# Designing a minibinder against a Kyrpidia protein

The target is a sucrose phosphatase-like domain-containing protein from Kyrpidia.

Target sequence: MPGEGFSGRTSLRKWWKSIWATSNSPSSSPEQPRVEMGIVTDLDDTLLGSSECLSAFLRWREGRPQWGLAYATGRYLDSALHVMREAGLPRPEALITDVGSRIFFPVSGFPGGGSGRETAGGEGSPVSGTEWEEDLRWWSRALATWRPVEVVRALKRVPGFSVDAVDGEDPRGPKGRISGRWDGDPGVVARVEQALKEAGLPTRVVVSRGRLDVIPASGGKGAAARYAVARLGWRKVLACGDNGNDRDLLLAGFPAVLVGNADKGMREERWPPRVYIASKPYACGILQGWEHWYGGPNIDGP

Starting binder: MADLLERIEKKGGGALQRLYDAVEESKDLEEHLDAAEEIVYDLIDNYGLSEESAKEVYAYFNALFIAKNQ

Modelled complex:
């Protein structure tokens, strides 16, 4: 009998290997200078949240094409692409989704291929022939101990915690992330953490105002950002966040900014010196952090 | 992904456990890729798994193998 190729069905192994082979490739374009510096920023309530601040940021970036962009969001791929289109955001050099569990790089030869100046968005898919291709080496690293069925079962036993519904047939939905909500009782978060520990599930719990994400222990925005920065070859980085799901990004070892609209409790935490606490909100805070770290001398006066 | 794997567990004729076994028992990546591919095609052919979901499942178990054998 002929093999699967006779039926016209592409081999799963061949498909996977083609993407695996490209997952460690440089993402620079030969027609554009390779960027060596970049901003890794959350989307909601960090880069986004004020149209005036976003406009100022985009004008600032037009004058500094050597500064690339990477977005690190809790949103899953299609949700991130939607908000990027709605807000007219530039196409980033890397897109980190699902609280760091997935990383995507732009595919050469699509509109704006290899350039960082085009509007982002477009049809997203992790497979060949789309604007975005998933880094399967990162996916393998992030998933090292991930057992999502067991995670959901443990979470469903926690009183007061409601696991978010997952579209079972949508391959573009959340991956490497299981989310839920509760009524605000702080005891529920502690019970979630205990249930996962008792089940022997190596995970990380990330809390952001009224939401909880369970992600693989080997994942997170900080680890994903370090991986993406290394693949991009960036020498100078600014990490930007506003919320609890950005904590490990802000602590990832880059110069960082916590933007001024962050909750009072988060702003008043004892942060290491590498995390600059901006007074200005949203993208205005990002610019303030950039100026602090890269815009001039770090000490008073010349 | 949890919902997809749970459906396979309930309705896939033991294939989910066979996929975990392939991760644990394969000696190298090529052996794993062969074993996992066979099982995922069984899910397509005999249990109604869509091609899109098959890619997702295949990639997930390949990731587990690679992570476990680093």
């Amino acid at each position: 009998m002929p093999g699967e190729g006779f039926s016209g069905r592409t081999s799963l192994r061949k498909w996977w290997k083609s993407i695996w082979a490209t997952s460690n490739s440089p993402s620079s374009s030969p027609e554009q200078p390779r960027v060596e510096m970049g901003i890794v920023t959350d989307l909601d309530d960090t880069l986004l949240g004020s149209s005036e601040c976003l406009s100022a940021f985009l004008r600032w970036r037009e004058g500094r094409p050597q500064w690339g962009l990477a977005y690190a969001t809790g949103r899953y791929l299609d949700s991130a692409l939607h908000v990027m289109r709605e807000a007219g955001l530039p196409r980033p050099e890397a897109l980190i989704t699902d609280v760091g569990s997935r990383i995507f790089f732009p595919v050469s030869g699509f509109p704006g291929g290899g350039s960082g100046r085009e509007t982002a968005g477009g049809e997203g898919s992790p497979v060949s022939g789309t604007e975005w291709e998933e880094d399967l080496r990162w996916w393998s690293r992030a998933l090292a101990t991930w057992r999502p069925v067991e995670v959901v079962r443990a979470l469903k036993r926690v009183p007061g915690f409601s696991v978010d519904a997952v579209d079972g047939e949508d391959p573009r939905g959340p991956k490497g992330r299981i989310s839920g909500r509760w009524d605000g009782d702080p005891g529920v978060v502690a019970r979630v953490e205990q249930a996962l520990k008792e089940a022997g599930l190596p995970t990380r719990v990330v809390v952001s105002r009224g939401r909880l994400d369970v992600i693989p222990a080997s994942g997170g925005k900080g680890a994903a950002a370090r991986y993406a920065v290394a693949r991009l070859g960036w020498r100078k980085v600014l990490a930007c966040g506003d919320n609890g799901n950005d904590r490990d990004l802000l602590l990832a070892g880059f110069p960082a900014v916590l933007v001024g609209n962050a909750d009072k409790g988060m702003r008043e935490e004892r942060w290491p010196p590498r995390v600059y606490i901006a007074s200005k909100p949203y993208a205005c805070g990002i610019l303030q952090g950039w100026e602090h770290w890269y815009g001039g001398p770090n000490i008073d006066g010349p | 992904m949890a919902d997809l794997l749970e459906r396979i567990e309930k309705k896939g004729g033991g294939a989910l456990q066979r996929l975990y076994d392939a991760v644990e028992e394969s000696k190298d990546l090529e052996e794993h890729l062969d074993a996992a591919e066979e099982i995922v095609y069984d899910l397509i052919d005999n249990y109604g798994l869509s091609e899109e979901s098959a890619k997702e499942v295949y990639a997930y178990f390949n990731a587990l193998f690679i992570a476990k054998n680093q």

Nothing here is measured in a lab: the structures and the effect of each substitution are computed predictions.

## Helix 1 and helix 4 at the interface

In the binder's helix 1, Glu9 forms a salt bridge with target Arg153. What does Glu9Tyr do to predicted binding?

It impairs predicted binding, so the starting design remains the parent, the best design so far on which each round builds. Tyr9 finds no steady partner, and elsewhere binder Leu5 gains target Val149 while binder Tyr20 loses target Arg147. The likely cost is the missing charge pair.

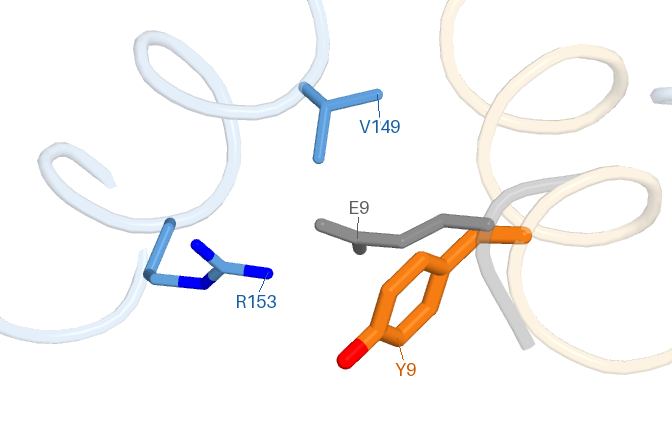
Glu9Tyr near target Val149 and Arg153, with the old side chain in gray, the new one in orange and target residues in blue. In every panel, a dashed line is a polar contact in that particular model; the description keeps to bonds found in a majority of the models.

In helix 4, binder Leu64 only grazes target Leu143, Ala144, Trp146 and Arg147, while binder Ile66 rests against target Trp16, Trp20 and Ser140. Should Leu64Arg with Ile66Leu be considered a predicted gain-of-binding variant?

No, it loses a great deal of predicted binding. Arg64 hydrogen-bonds to the backbone of target Trp146 but brings its positive charge close to Arg147. Leu66 keeps both tryptophans and loses Ser140. Repulsion is a plausible cause, though the two substitutions cannot be judged separately.

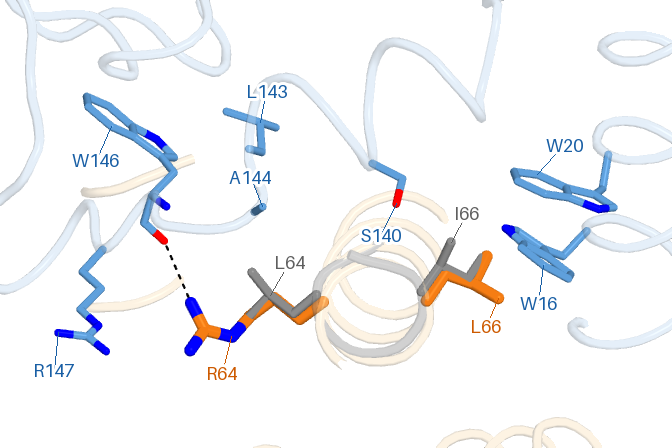
Leu64Arg and Ile66Leu with target Trp16, Trp20, Ser140, Trp146 and Arg147.

Binder Lys55, in helix 4, lies against target Trp15. Should Lys55Leu go forward into affinity maturation?

No; it is predicted to undermine binding. Leu55 keeps Trp15 and adds target Leu12 and Pro126, while binder Leu29 and Ala59 also gain contacts. This extra packing does not explain the loss.

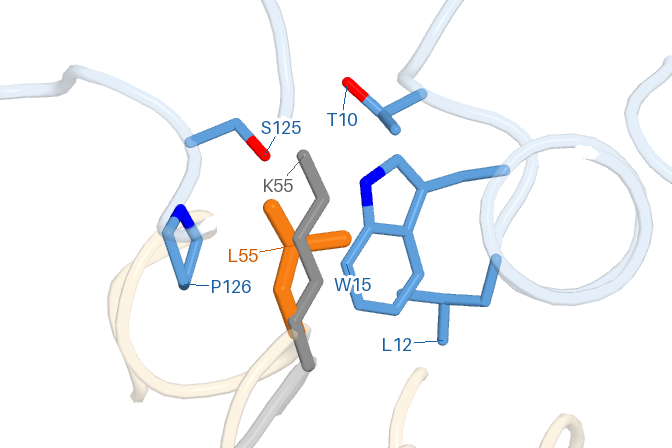
Lys55Leu with target Leu12, Trp15 and Pro126.

Binder Asp3, in helix 1, touches Gly168 in a target loop. Does Asp3Phe damage the modelled interface?

No, it is expected to benefit binding, and this variant becomes the parent. Phe3 touches the same glycine, so the contacts leave the gain unexplained. An uncharged ring may simply suit this loop better than a carboxylate.

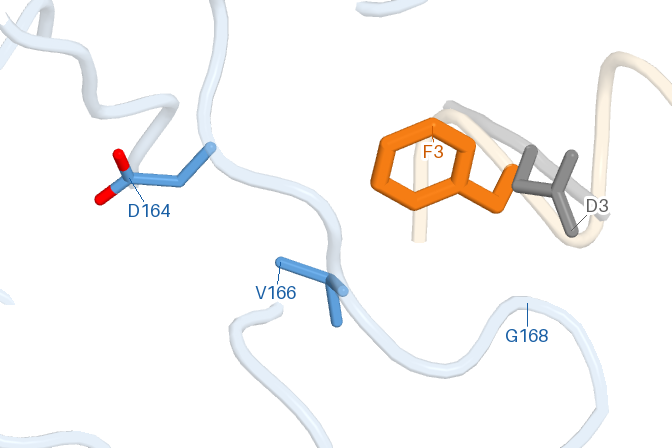
Asp3Phe with target Asp164, Val166 and Gly168.

## Helix 4 along the target's helices

Binder Ile66 sits against target Trp16, Trp20 and Ser140. True or false: is the Ile66His variant predicted to bind less tightly than the parent?

False; predicted binding is roughly equal, and the parent keeps isoleucine. His66 holds Trp20 and Ser140 but loses Trp16, which suggests that this position has some latitude.

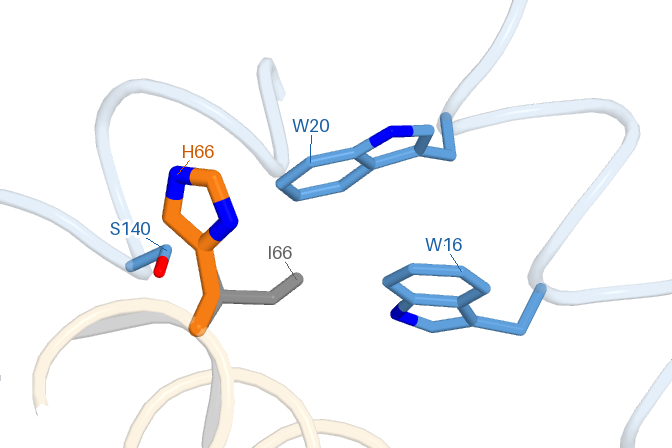
Ile66His with target Trp16, Trp20 and Ser140.

Binder Ala67 meets target Ala144. How does Ala67Val compare with the parent in predicted affinity?

It is predicted to fall short. Val67 still meets Ala144, but the neighboring binder Ile66 loses target Ser140. A branched side chain may be too bulky for this close approach, and valine also favors a helix less than alanine does.

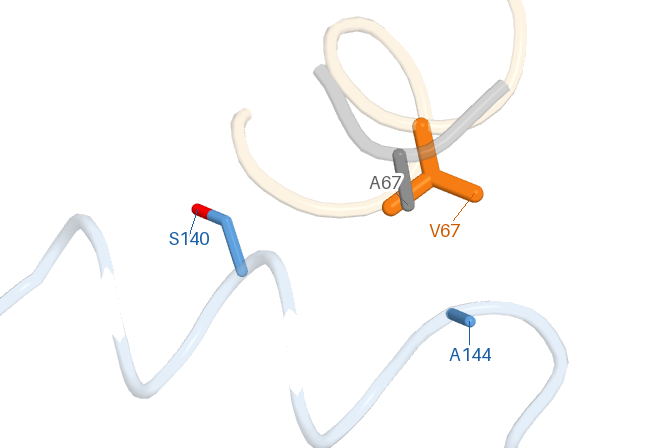
Ala67Val with target Ser140 and Ala144.

Binder Tyr60 nestles against target Leu143 and Pro148 and hydrogen-bonds to the backbone of target Trp146. What does Tyr60Ile do to computed binding?

It severely impairs computed binding and is dropped. Ile60 gives up all those contacts and touches target Trp139 instead, while binder Ile66 loses target Ser140. The shorter, branched side chain probably cannot fill the space that the ring occupies.

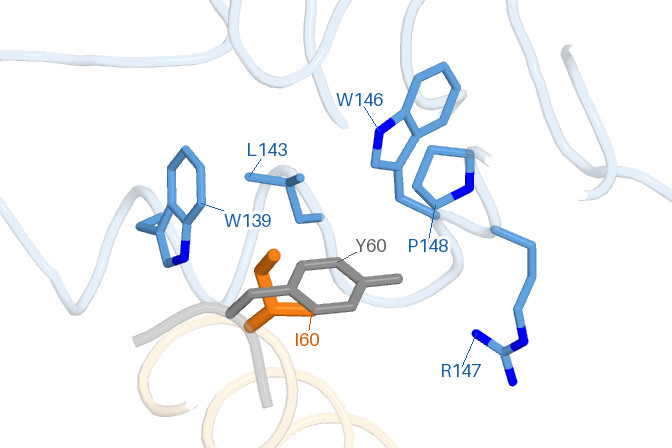
Tyr60Ile with target Trp139, Leu143, Trp146 and Pro148.

## The charged side chains of helix 1

The parent's Glu9 still pairs with target Arg153. Does Glu9Arg count as a predicted gain-of-binding variant?

No, it loses predicted binding by a wide margin. Arg9 has no stable target contact. Reversing the charge removes the salt bridge and probably adds repulsion from Arg153.

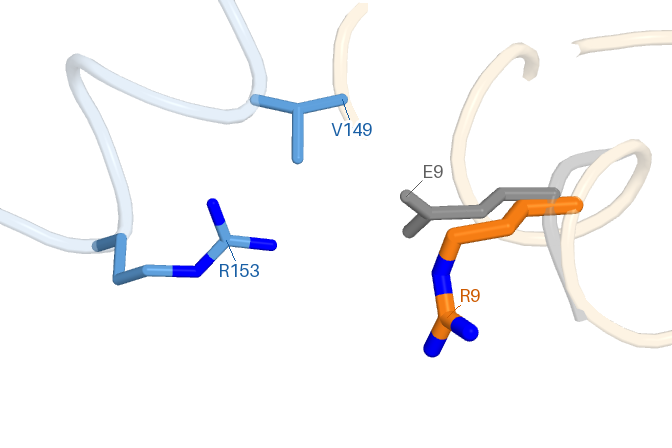
Glu9Arg with target Val149 and Arg153.

Glutamine is about the size of the binder glutamate that pairs with target Arg153, but is neutral. Should Glu9Gln go into affinity maturation?

No; it weakens modelled binding, so Glu9 stays. Gln9 makes no lasting contact, and binder Met1 loses its hold on target Pro174 and Lys175. With tyrosine, arginine and glutamine all falling short, the negative charge seems to be what matters.

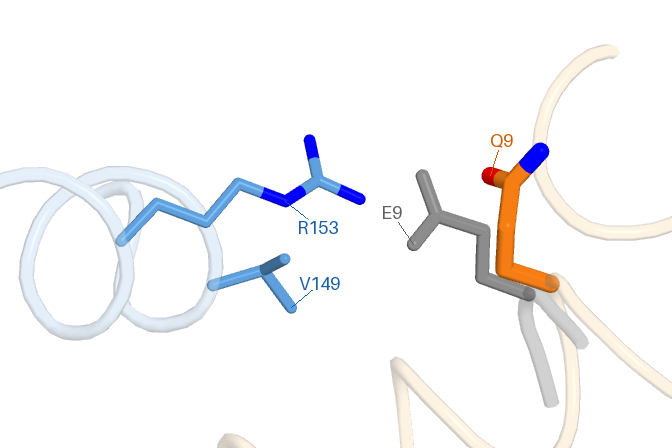
Glu9Gln with target Val149 and Arg153.

In the current parent, binder Arg7 only brushes target Glu169. Would Arg7Glu damage the modelled interface?

No, binding is expected to hold, and the parent is retained. Glu7 has no steady partner, while binder Glu56 switches its salt bridge from target Lys175 to Arg102. Arg7 does pair with Glu169 in the starting design, but that link appears dispensable.

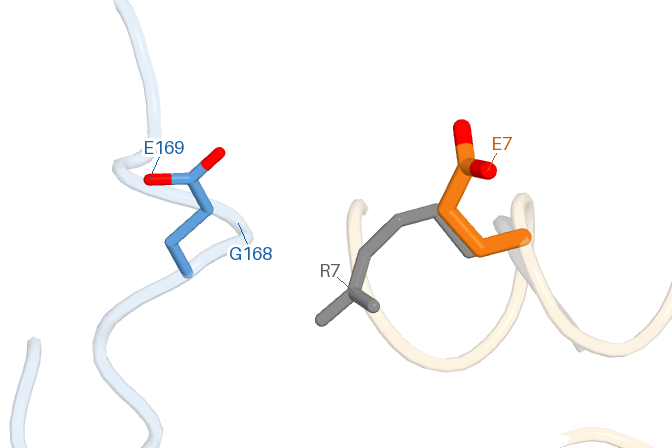
Arg7Glu with target Gly168 and Glu169.

## Around the target's tryptophans and Pro148

Binder Val40, in helix 3, leans on target Leu12, while binder Ala59, in helix 4, scarcely reaches target Trp15, Trp16 and Trp139. True or false: is Val40Ile with Ala59Leu predicted to bind less tightly than the parent?

False; it is predicted to bind more tightly, and both substitutions join Phe3 in the new parent. Ile40 keeps Leu12, and Leu59 settles against target Trp15 and Leu136. Fuller hydrophobic packing is the likely reason, though neither substitution can be credited alone.

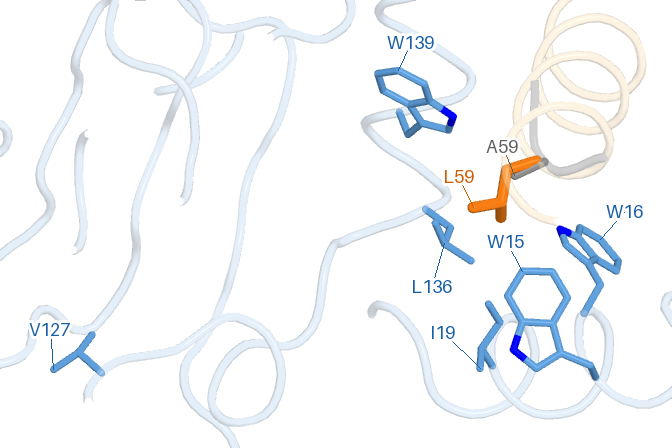
Ala59Leu with target Trp15, Trp16, Leu136 and Trp139.

Binder Tyr60 retains its contacts with target Leu143 and Pro148 and its hydrogen bond to the target's Trp146 backbone. How does Tyr60Phe compare with the parent in predicted affinity?

It matches the parent closely in the prediction, and tyrosine stays. Phe60 lacks the hydrogen bond but lies against Leu143, Trp146 and Pro148. Set beside the isoleucine round, this suggests that the ring matters much more than the hydroxyl.

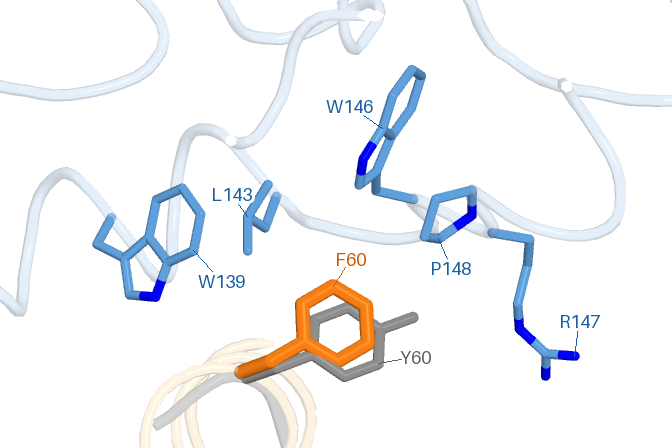
Tyr60Phe with target Leu143, Trp146 and Pro148.

Binder Glu9 pairs with target Arg153, and binder Asn62, in helix 4, touches target Trp16. What do Glu9Trp and Asn62Phe together do to predicted binding?

They sharply impair predicted binding, and neither is kept. Trp9 only skims Arg153, while Phe62 reaches target Trp16 and Trp20. Helix 3 also loses a salt bridge to target Lys17 and hydrogen bonds to the backbone of target Thr10 and Arg13. Losing the charge at position 9 fits the earlier rounds, but the effect of Phe62 alone is unknown.

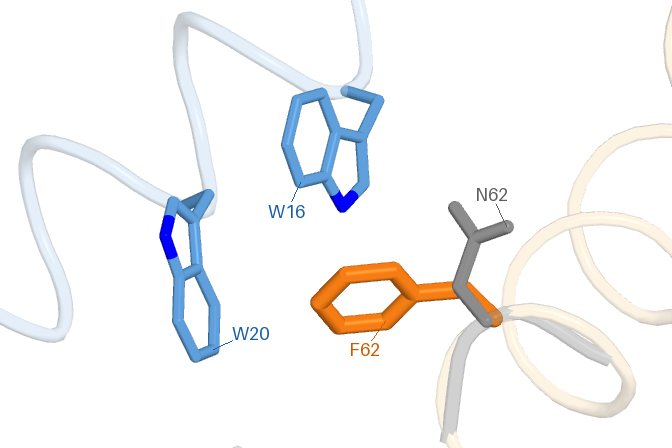
Asn62Phe with target Trp16 and Trp20.

Binder Leu5, in helix 1, rests on target Pro148. Should Leu5Ser be considered a predicted gain-of-binding variant?

No, predicted binding drops steeply. Ser5 touches target Val149 instead of Pro148. A small polar side chain probably cannot replace leucine's hydrophobic cover over the proline ring.

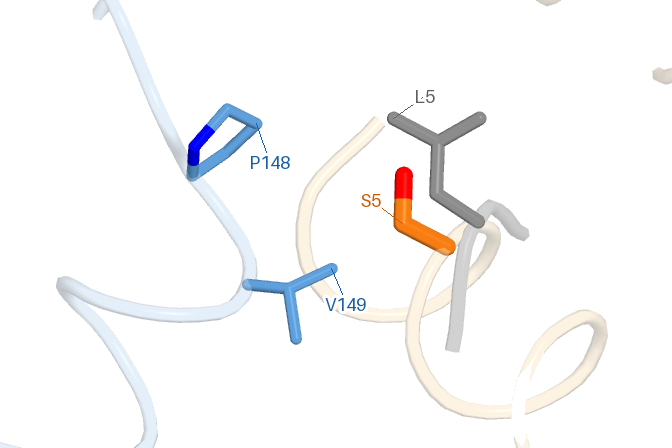
Leu5Ser with target Pro148 and Val149.

## The whole interface

The best design carries Asp3Phe, Val40Ile and Ala59Leu. It is predicted to bind far better than the starting design, and its interface is modelled with confidence.

Final binder: MAFLLERIEKKGGGALQRLYDAVEESKDLEEHLDAAEEIIYDLIDNYGLSEESAKEVYLYFNALFIAKNQ

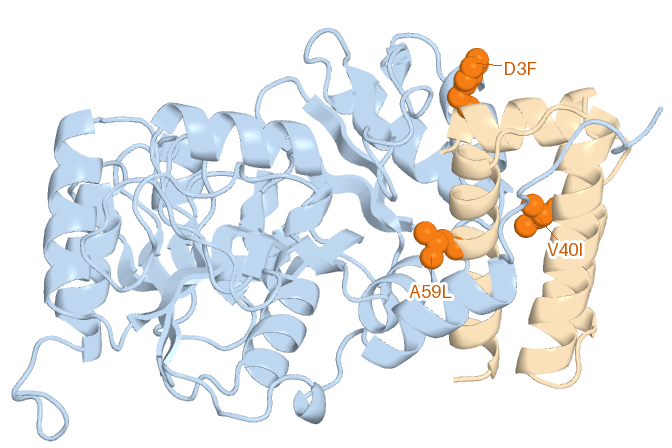
The final complex, with the target in pale blue, the binder in pale orange and the side chains that differ from the start as orange spheres.

The predictions favor a binder that covers target Pro148 with leucine at position 5 and an aromatic ring, tyrosine or phenylalanine, at position 60. They also favor a negative charge at position 9, facing target Arg153, and a small residue at 67, facing target Ala144. Phenylalanine suits position 3, and the larger aliphatic pair Ile40 and Leu59 suits target Leu12, Trp15 and Leu136.

Binder Glu30, Asp34, Glu37 and Asp45 form modelled salt bridges with the target's basic patch of Arg9, Arg13 and Lys17, though no round tests them. Binder positions 7 and 66 tolerate glutamate and histidine, respectively.

In the binder, the predictions argue against neutral or positive residues at 9, serine at 5, isoleucine at 60, valine at 67 and leucine in place of Lys55. Less certainly, they also disfavor a positive charge at 64, beside target Arg147.